Mutating an antibody Fv against a NepR domain protein

The starting design is an antibody Fv that sits against a largely helical surface of an anti-sigma factor NepR domain-containing protein from Pseudomonadota.

Target sequence: MGQIDPHVYIQQVARRMADPAALQDRKEIETMLDEVEYLYDILDPEMQDGVEQLIAQLRARLEKAV

Starting heavy and light chains: VH: EVQLVESGGGLVQPGGSLRLSCAASGFTFGDYYMHWVRQSPGKGLEWVARITVPEGTPRYADSVKGRFTISADTSKNTAYLQMNSLRAEDTAIYYCSRTDILRPGALDYWGQGTLVTVSS VL: DIQMTQSPILLSASVGDRVTITCRASQDIRRYLAWYQQRTNGSPRLLIYSATKLQSGVPSRFSGSRSGTDFTLTISSLQPEDIADYYCQQDKGDPWTFGAGTKVEIK

All complexes here are modelled, and every binding outcome is a prediction drawn from them, not a measurement. Numbering is sequential along each chain, and residues labelled heavy or light belong to the binder.

The light chain faces an acidic patch, where light Arg31, Lys53 and Arg66 form salt bridges with target Glu37, Glu52 and Asp41, respectively. Light Arg30 and Tyr32 also meet target Glu37, while light Asp91 pairs with target Arg59. Heavy Pro104 rests against target Ala56 and Arg59. Near the target's C-terminus, heavy Tyr33 and Arg50 engage target Glu63, and heavy Glu55 pairs with target Lys64. Each round is compared with the parent, the best design so far.

Round 1 tries light R30Y, and predicted binding is weaker. In the parent, this CDR-L1 arginine lies against target Glu37. The tyrosine cannot be placed reliably, so its contacts offer no explanation. The starting design remains the parent.

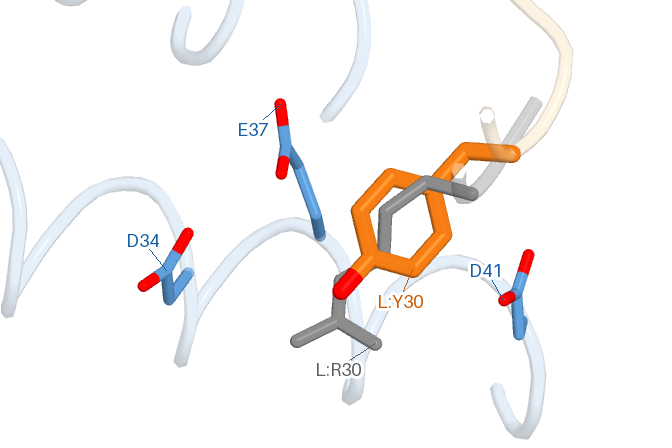
Light R30Y near target Asp34, Glu37 and Asp41, with the old side chain gray, the new one orange and target residues blue. Only one of the repeated predictions is pictured each time, with dashes for its possible hydrogen bonds; the discussion ignores those that don't recur across predictions.

Round 2 combines heavy T52Y and T99S, and predicted binding is greatly improved. Heavy Thr52 in CDR-H2 only grazes target Glu63, whereas the larger tyrosine packs against target Ala60. Heavy position 99 in CDR-H3 has no lasting target contact before or after. Elsewhere, heavy Thr57 gains contact with target Glu63 and Lys64, and heavy Leu102 with target Gln53, while heavy Arg59 loses its hydrogen bonds to the target backbone. A ring covering a small alanine is a plausible benefit, but neither mutation is tested alone. Both are carried forward.

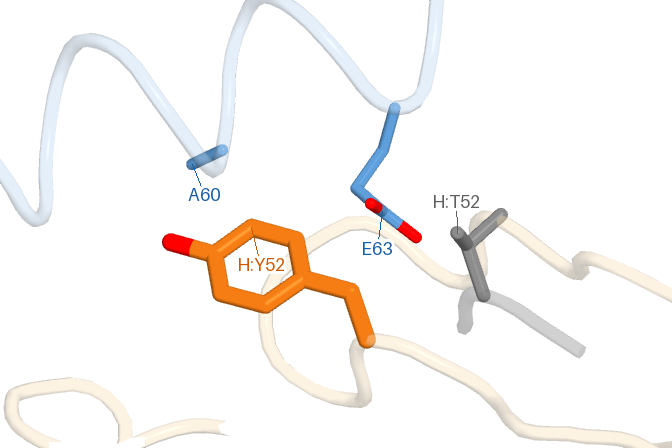
Heavy T52Y with target Ala60 and Glu63.

In round 3, light Y32E makes the modelled interaction much weaker. The CDR-L1 tyrosine both hydrogen-bonds to target Glu37 and packs against it. The glutamate's position is uncertain, but it probably suffers from giving up those contacts and bringing negative charge to an acidic patch. The tyrosine stays.

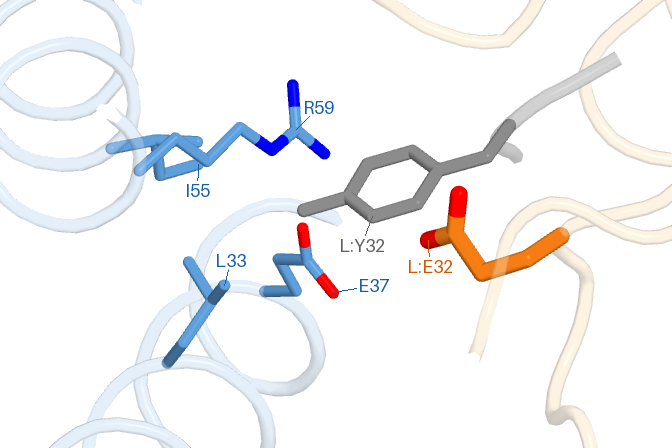
Light Y32E with target Leu33, Glu37, Ile55 and Arg59.

Round 4 makes heavy I101V, leaving predicted binding essentially unchanged. Both side chains only brush target Ala56 from CDR-H3, so trimming a carbon seems to remove little. Light Arg30 loses its contacts with target Tyr38 and Asp41 at no evident cost. The parent is kept.

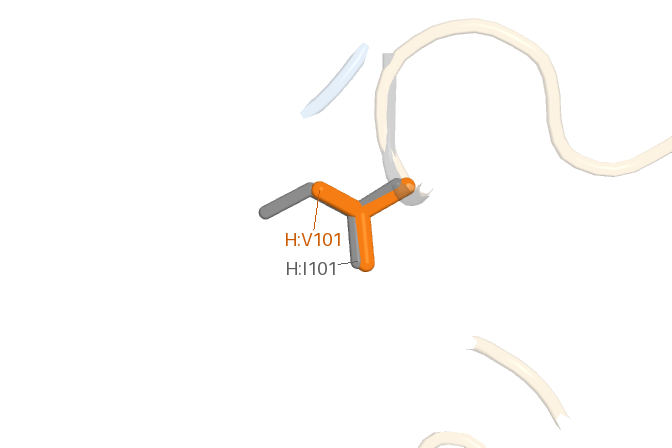
Heavy I101V, with no target residue close enough to be drawn.

Round 5 brings heavy R59G, and the predicted effect is strongly negative. This CDR-H2 arginine sits near the like charge of target Arg26, but it also packs against target Glu63. Glycine makes no steady contact, and heavy Tyr33 loses its hold on target Glu63 too. Lost packing, perhaps along with a more flexible backbone, appears to outweigh any relief from repulsion. The arginine is retained.

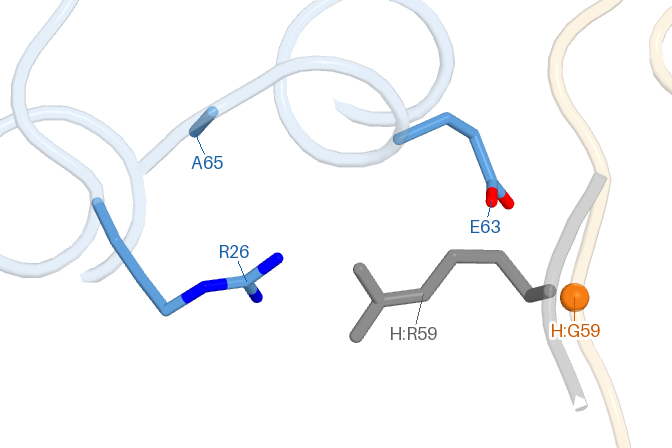
Heavy R59G with target Arg26, Glu63 and Ala65.

Light R30H, in round 6, is predicted to be helpful. The arginine hydrogen-bonds to the backbone of target Asp34, lies against target Glu37 and Tyr38, and forms a salt bridge with target Asp41. Histidine gives up the salt bridge, but hydrogen-bonds to target Asp34 and packs against Asp34, Glu37 and Tyr38. Light Asp28 also gains a hydrogen bond to target Tyr38. A compact polar ring may fit this spot better than a long arginine or a bulky tyrosine. This design becomes the parent.

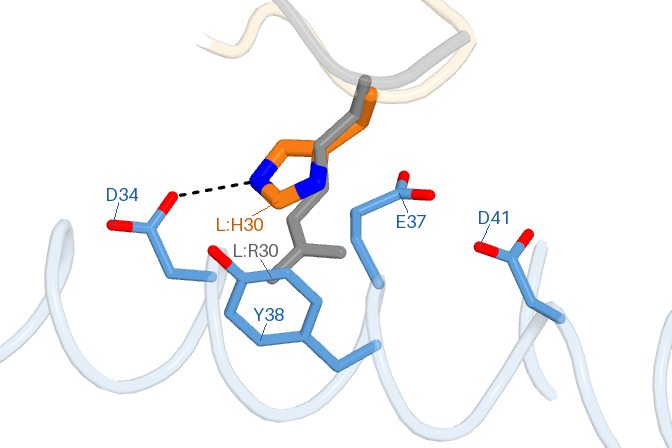
Light R30H with target Asp34, Glu37, Tyr38 and Asp41.

Round 7 pairs light D28N with light D91N, and predicted binding is reduced. Light Asn28 loses the hydrogen bond to target Tyr38. In CDR-L3, light Asn91 keeps the backbone hydrogen bond to target Arg59, but an ordinary hydrogen bond replaces the salt bridge. Either loss could be responsible, and new packing of light Tyr32 against target Arg59 does not make up the difference. Neither mutation is kept.

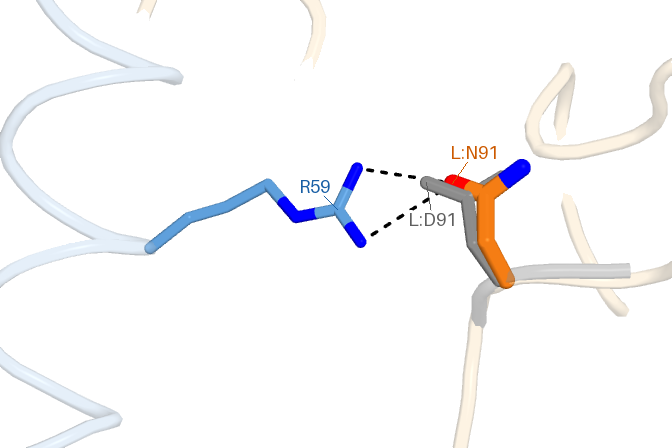
Light D91N with target Arg59.

With heavy P104T and light D91E in round 8, predicted binding is far weaker. Threonine still rests against target Arg59, as the CDR-H3 proline does. Light Glu91, however, loses both the salt bridge and the backbone hydrogen bond to that arginine, suggesting that the same charge on a longer side chain fits poorly. Light His30 also stops packing against target Asp34, while heavy Glu55 gains packing with target Lys64. The blame cannot be divided, and both mutations are dropped.

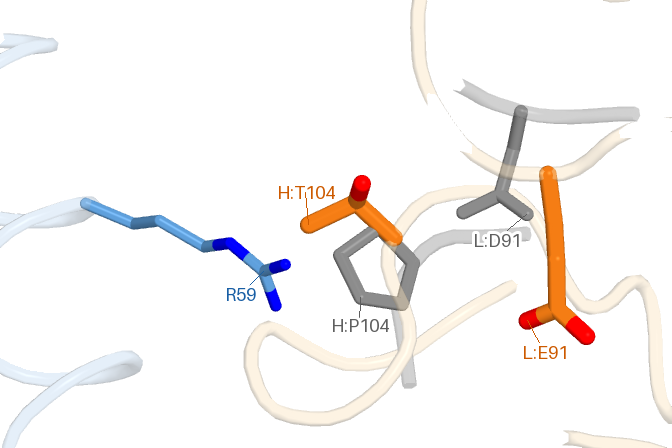
Light D91E and heavy P104T with target Arg59, the old binder laid onto the new pose.

Round 9 tests heavy L102A, which is predicted to be harmless. The CDR-H3 leucine lies against target Gln53, while alanine scarcely reaches target Ala56. Gains elsewhere may offset the loss, including a salt bridge from heavy Arg59 to target Glu63 and packing of light Tyr32 against target Arg59. With no clear advantage, the parent stands.

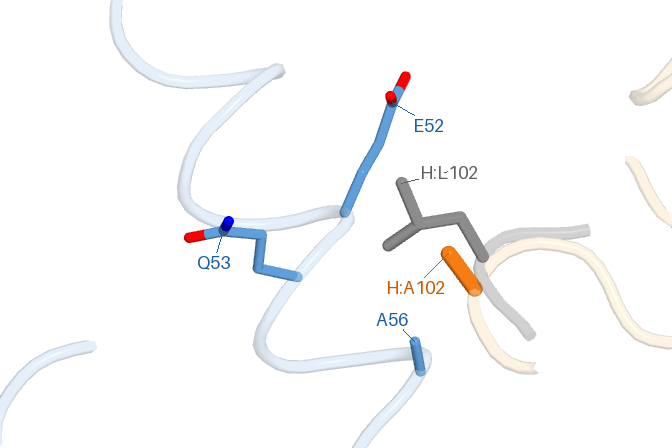
Heavy L102A with target Glu52, Gln53 and Ala56.

In round 10, heavy P104V has a negative predicted effect. Proline sits against target Arg59, but valine makes only glancing contact, and heavy Thr57 loses its packing with target Lys64. The proline ring may both supply a contact surface and hold the loop in shape. It stays in the parent.

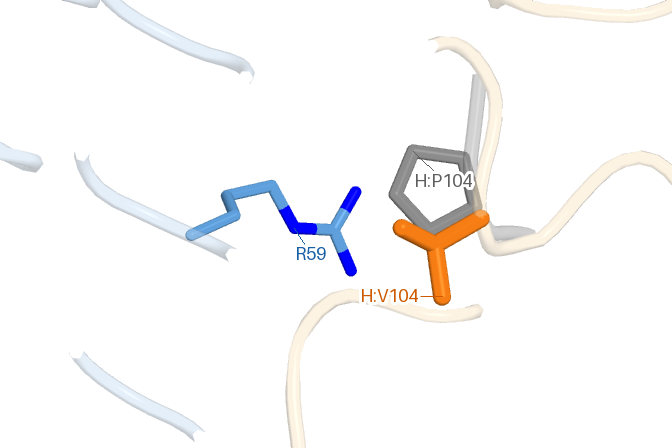
Heavy P104V with target Arg59.

Round 11 introduces heavy Y33H, and the modelled interaction is about as strong as before. Either ring in this CDR-H1 position packs against target Glu63. Nearby contacts rearrange: heavy Tyr52 moves from target Ala60 to Glu63 and Lys64, while heavy Thr57 leaves target Glu63. The gains and losses appear to balance, and the histidine is not adopted.

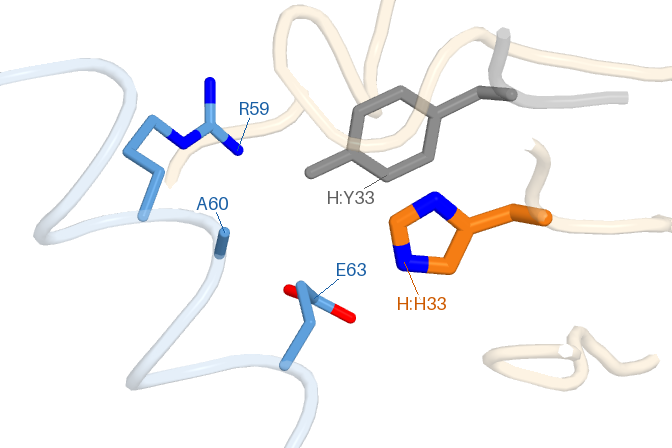
Heavy Y33H with target Arg59, Ala60 and Glu63.

Round 12 introduces heavy Y33I, and the modelled interaction gets stronger. Isoleucine packs against target Glu63 as tyrosine does, so the explanation may lie with its neighbours. Heavy Ile101 now reaches target Ala60 and Glu63, and heavy Tyr52 shifts from target Ala60 to Lys64. The smaller, branched side chain may let CDR-H3 settle against the helix. Heavy Glu55 loses its salt bridge to target Lys64, and heavy Thr57 its packing with target Glu63, yet this design becomes the parent.

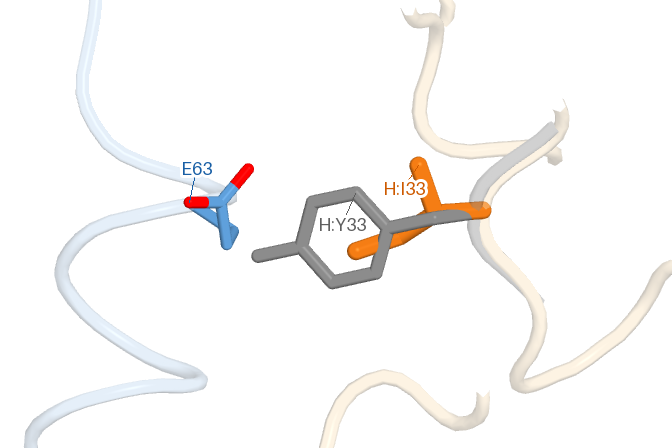
Heavy Y33I with target Glu63, the old binder laid onto the new pose.

Heavy Y52E, in round 13, is predicted to be very harmful. The tyrosine lies against target Lys64, and one might expect a glutamate to pair with that lysine. Instead, the binder shifts its pose and the glutamate contacts target Ile4. This suggests that the site favors a broad packing surface over a negative charge, particularly with target Glu63 nearby. The parent is unchanged.

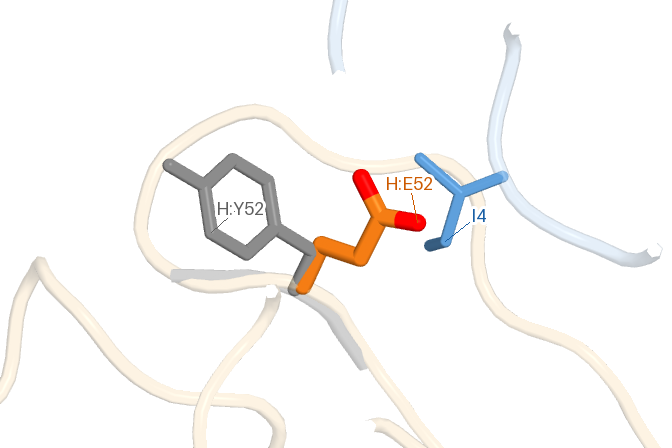
Heavy Y52E with target Ile4, the old binder laid onto the new pose.

Round 14 combines heavy T57W and light D28Y, and predicted binding is weaker. Heavy Thr57 in CDR-H2 only skims target Lys64 and Ala65, whereas tryptophan reaches the target's terminal Val66. At light position 28, a hydrogen bond to target Asp41 replaces the one to target Tyr38. Both larger residues find partners, so the contacts do not readily explain the decline. Neither is carried forward.

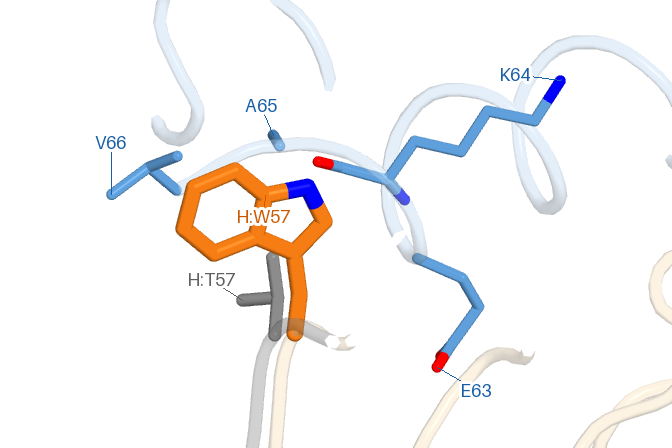
Heavy T57W with target Glu63, Lys64, Ala65 and Val66.

In round 15, light Y32F reduces predicted binding. Removing the hydroxyl eliminates the hydrogen bond to target Glu37. The ring still packs against target Glu37 and Arg59, and adds target Leu33 and Ile55. Wider nonpolar contact apparently cannot replace that hydrogen bond, a reading that also fits round 3. The parent keeps its tyrosine.

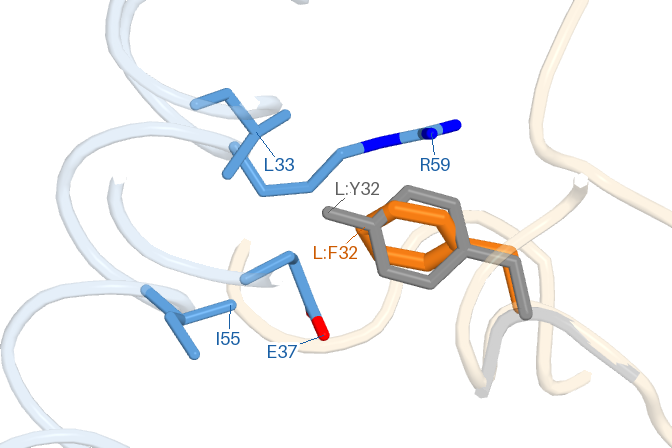
Light Y32F with target Leu33, Glu37, Ile55 and Arg59.

Round 16 tries heavy L102F, and the predicted effect is neutral. In this parent the leucine covers target Ala56 and Gln57, and phenylalanine extends that contact to target Ala60. Together with round 9, this suggests that the size of a nonpolar side chain matters little here. Leucine stays.

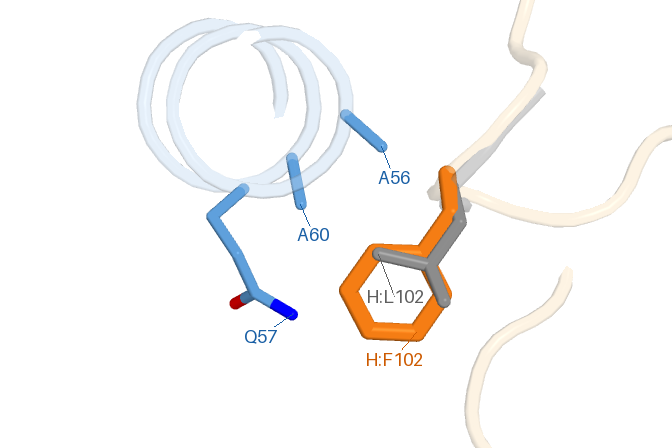
Heavy L102F with target Ala56, Gln57 and Ala60.

Round 17 joins heavy I33F with heavy L102K, a pair predicted to be harmful. Phenylalanine still meets target Glu63, but heavy Ile101 loses its contact with that residue. Lysine keeps the leucine's contact with target Ala56 and gives up target Gln57. Restoring a ring may undo some of the packing gained in round 12, or a charge may sit poorly beside alanine. The effects cannot be separated, and neither mutation is kept.

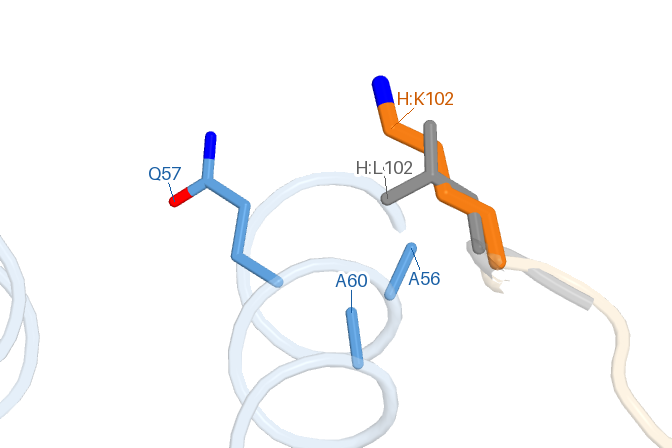
Heavy L102K with target Ala56, Gln57 and Ala60.

With light D91G in round 18, the modelled interaction gets much weaker. The backbone hydrogen bond to target Arg59 survives, but the salt bridge disappears with the side chain. Heavy-chain contacts also rearrange, with heavy Ile101 and Pro104 leaving target Glu63 as heavy Tyr52 meets it. Because this mutation comes alone, it is the clearest evidence that the aspartate matters, probably through its charge pairing. The parent is retained.

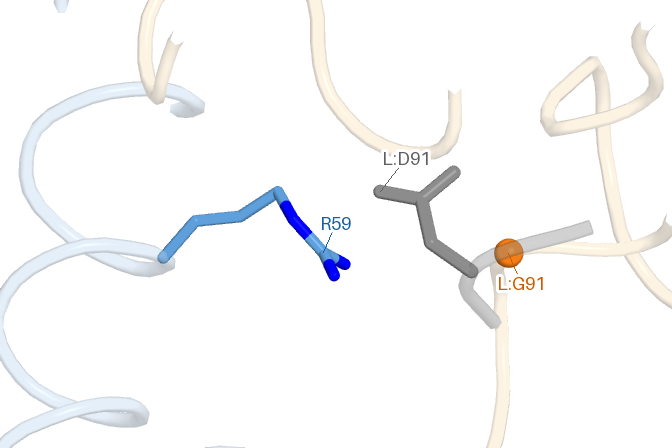
Light D91G with target Arg59.

The best design overall is the one from round 12, carrying heavy Y33I, T52Y and T99S and light R30H. Its predicted binding is far stronger than that of the starting design, and its interface is modelled with confidence.

Final heavy and light chains: VH: EVQLVESGGGLVQPGGSLRLSCAASGFTFGDYIMHWVRQSPGKGLEWVARIYVPEGTPRYADSVKGRFTISADTSKNTAYLQMNSLRAEDTAIYYCSRSDILRPGALDYWGQGTLVTVSS VL: DIQMTQSPILLSASVGDRVTITCRASQDIHRYLAWYQQRTNGSPRLLIYSATKLQSGVPSRFSGSRSGTDFTLTISSLQPEDIADYYCQQDKGDPWTFGAGTKVEIK

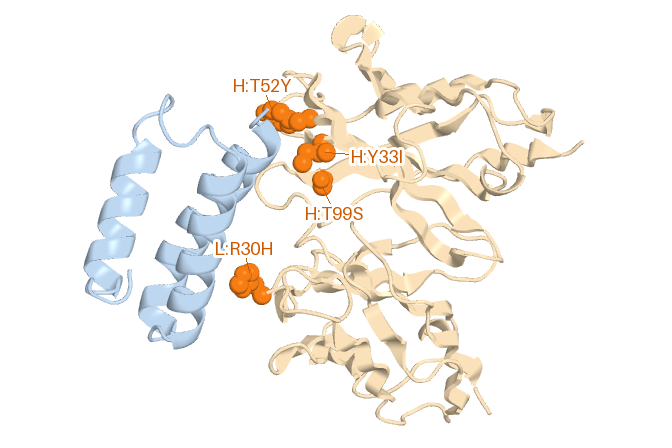
The whole final complex, with the target pale blue, the binder pale orange and side chains that differ from the start as orange spheres.

Against this target, the predictions favor a light chain that makes precise polar contacts. Light position 91 does best as aspartate facing target Arg59, light 32 as tyrosine offering its hydroxyl to target Glu37, and light 30 as histidine beside target Asp34 and Tyr38. Light Asp28 also bonds to target Tyr38, though it is only changed in pairs. Light Arg31, Lys53, Arg66 and Lys92 form salt bridges across the acidic surface, but their individual worth is untested.

On the heavy chain, the predictions favor close packing along target Arg59 to Lys64. That means a branched nonpolar isoleucine at heavy 33, a tyrosine at heavy 52, a proline at heavy 104 and an arginine at heavy 59 despite the nearby like charge. Heavy 101 tolerates valine, and heavy 102 accepts small or large nonpolar residues. The predictions argue against glutamate at light 32 or heavy 52, against glycine at light 91 or heavy 59, and against assuming that a bulkier side chain or an extra contact is an improvement.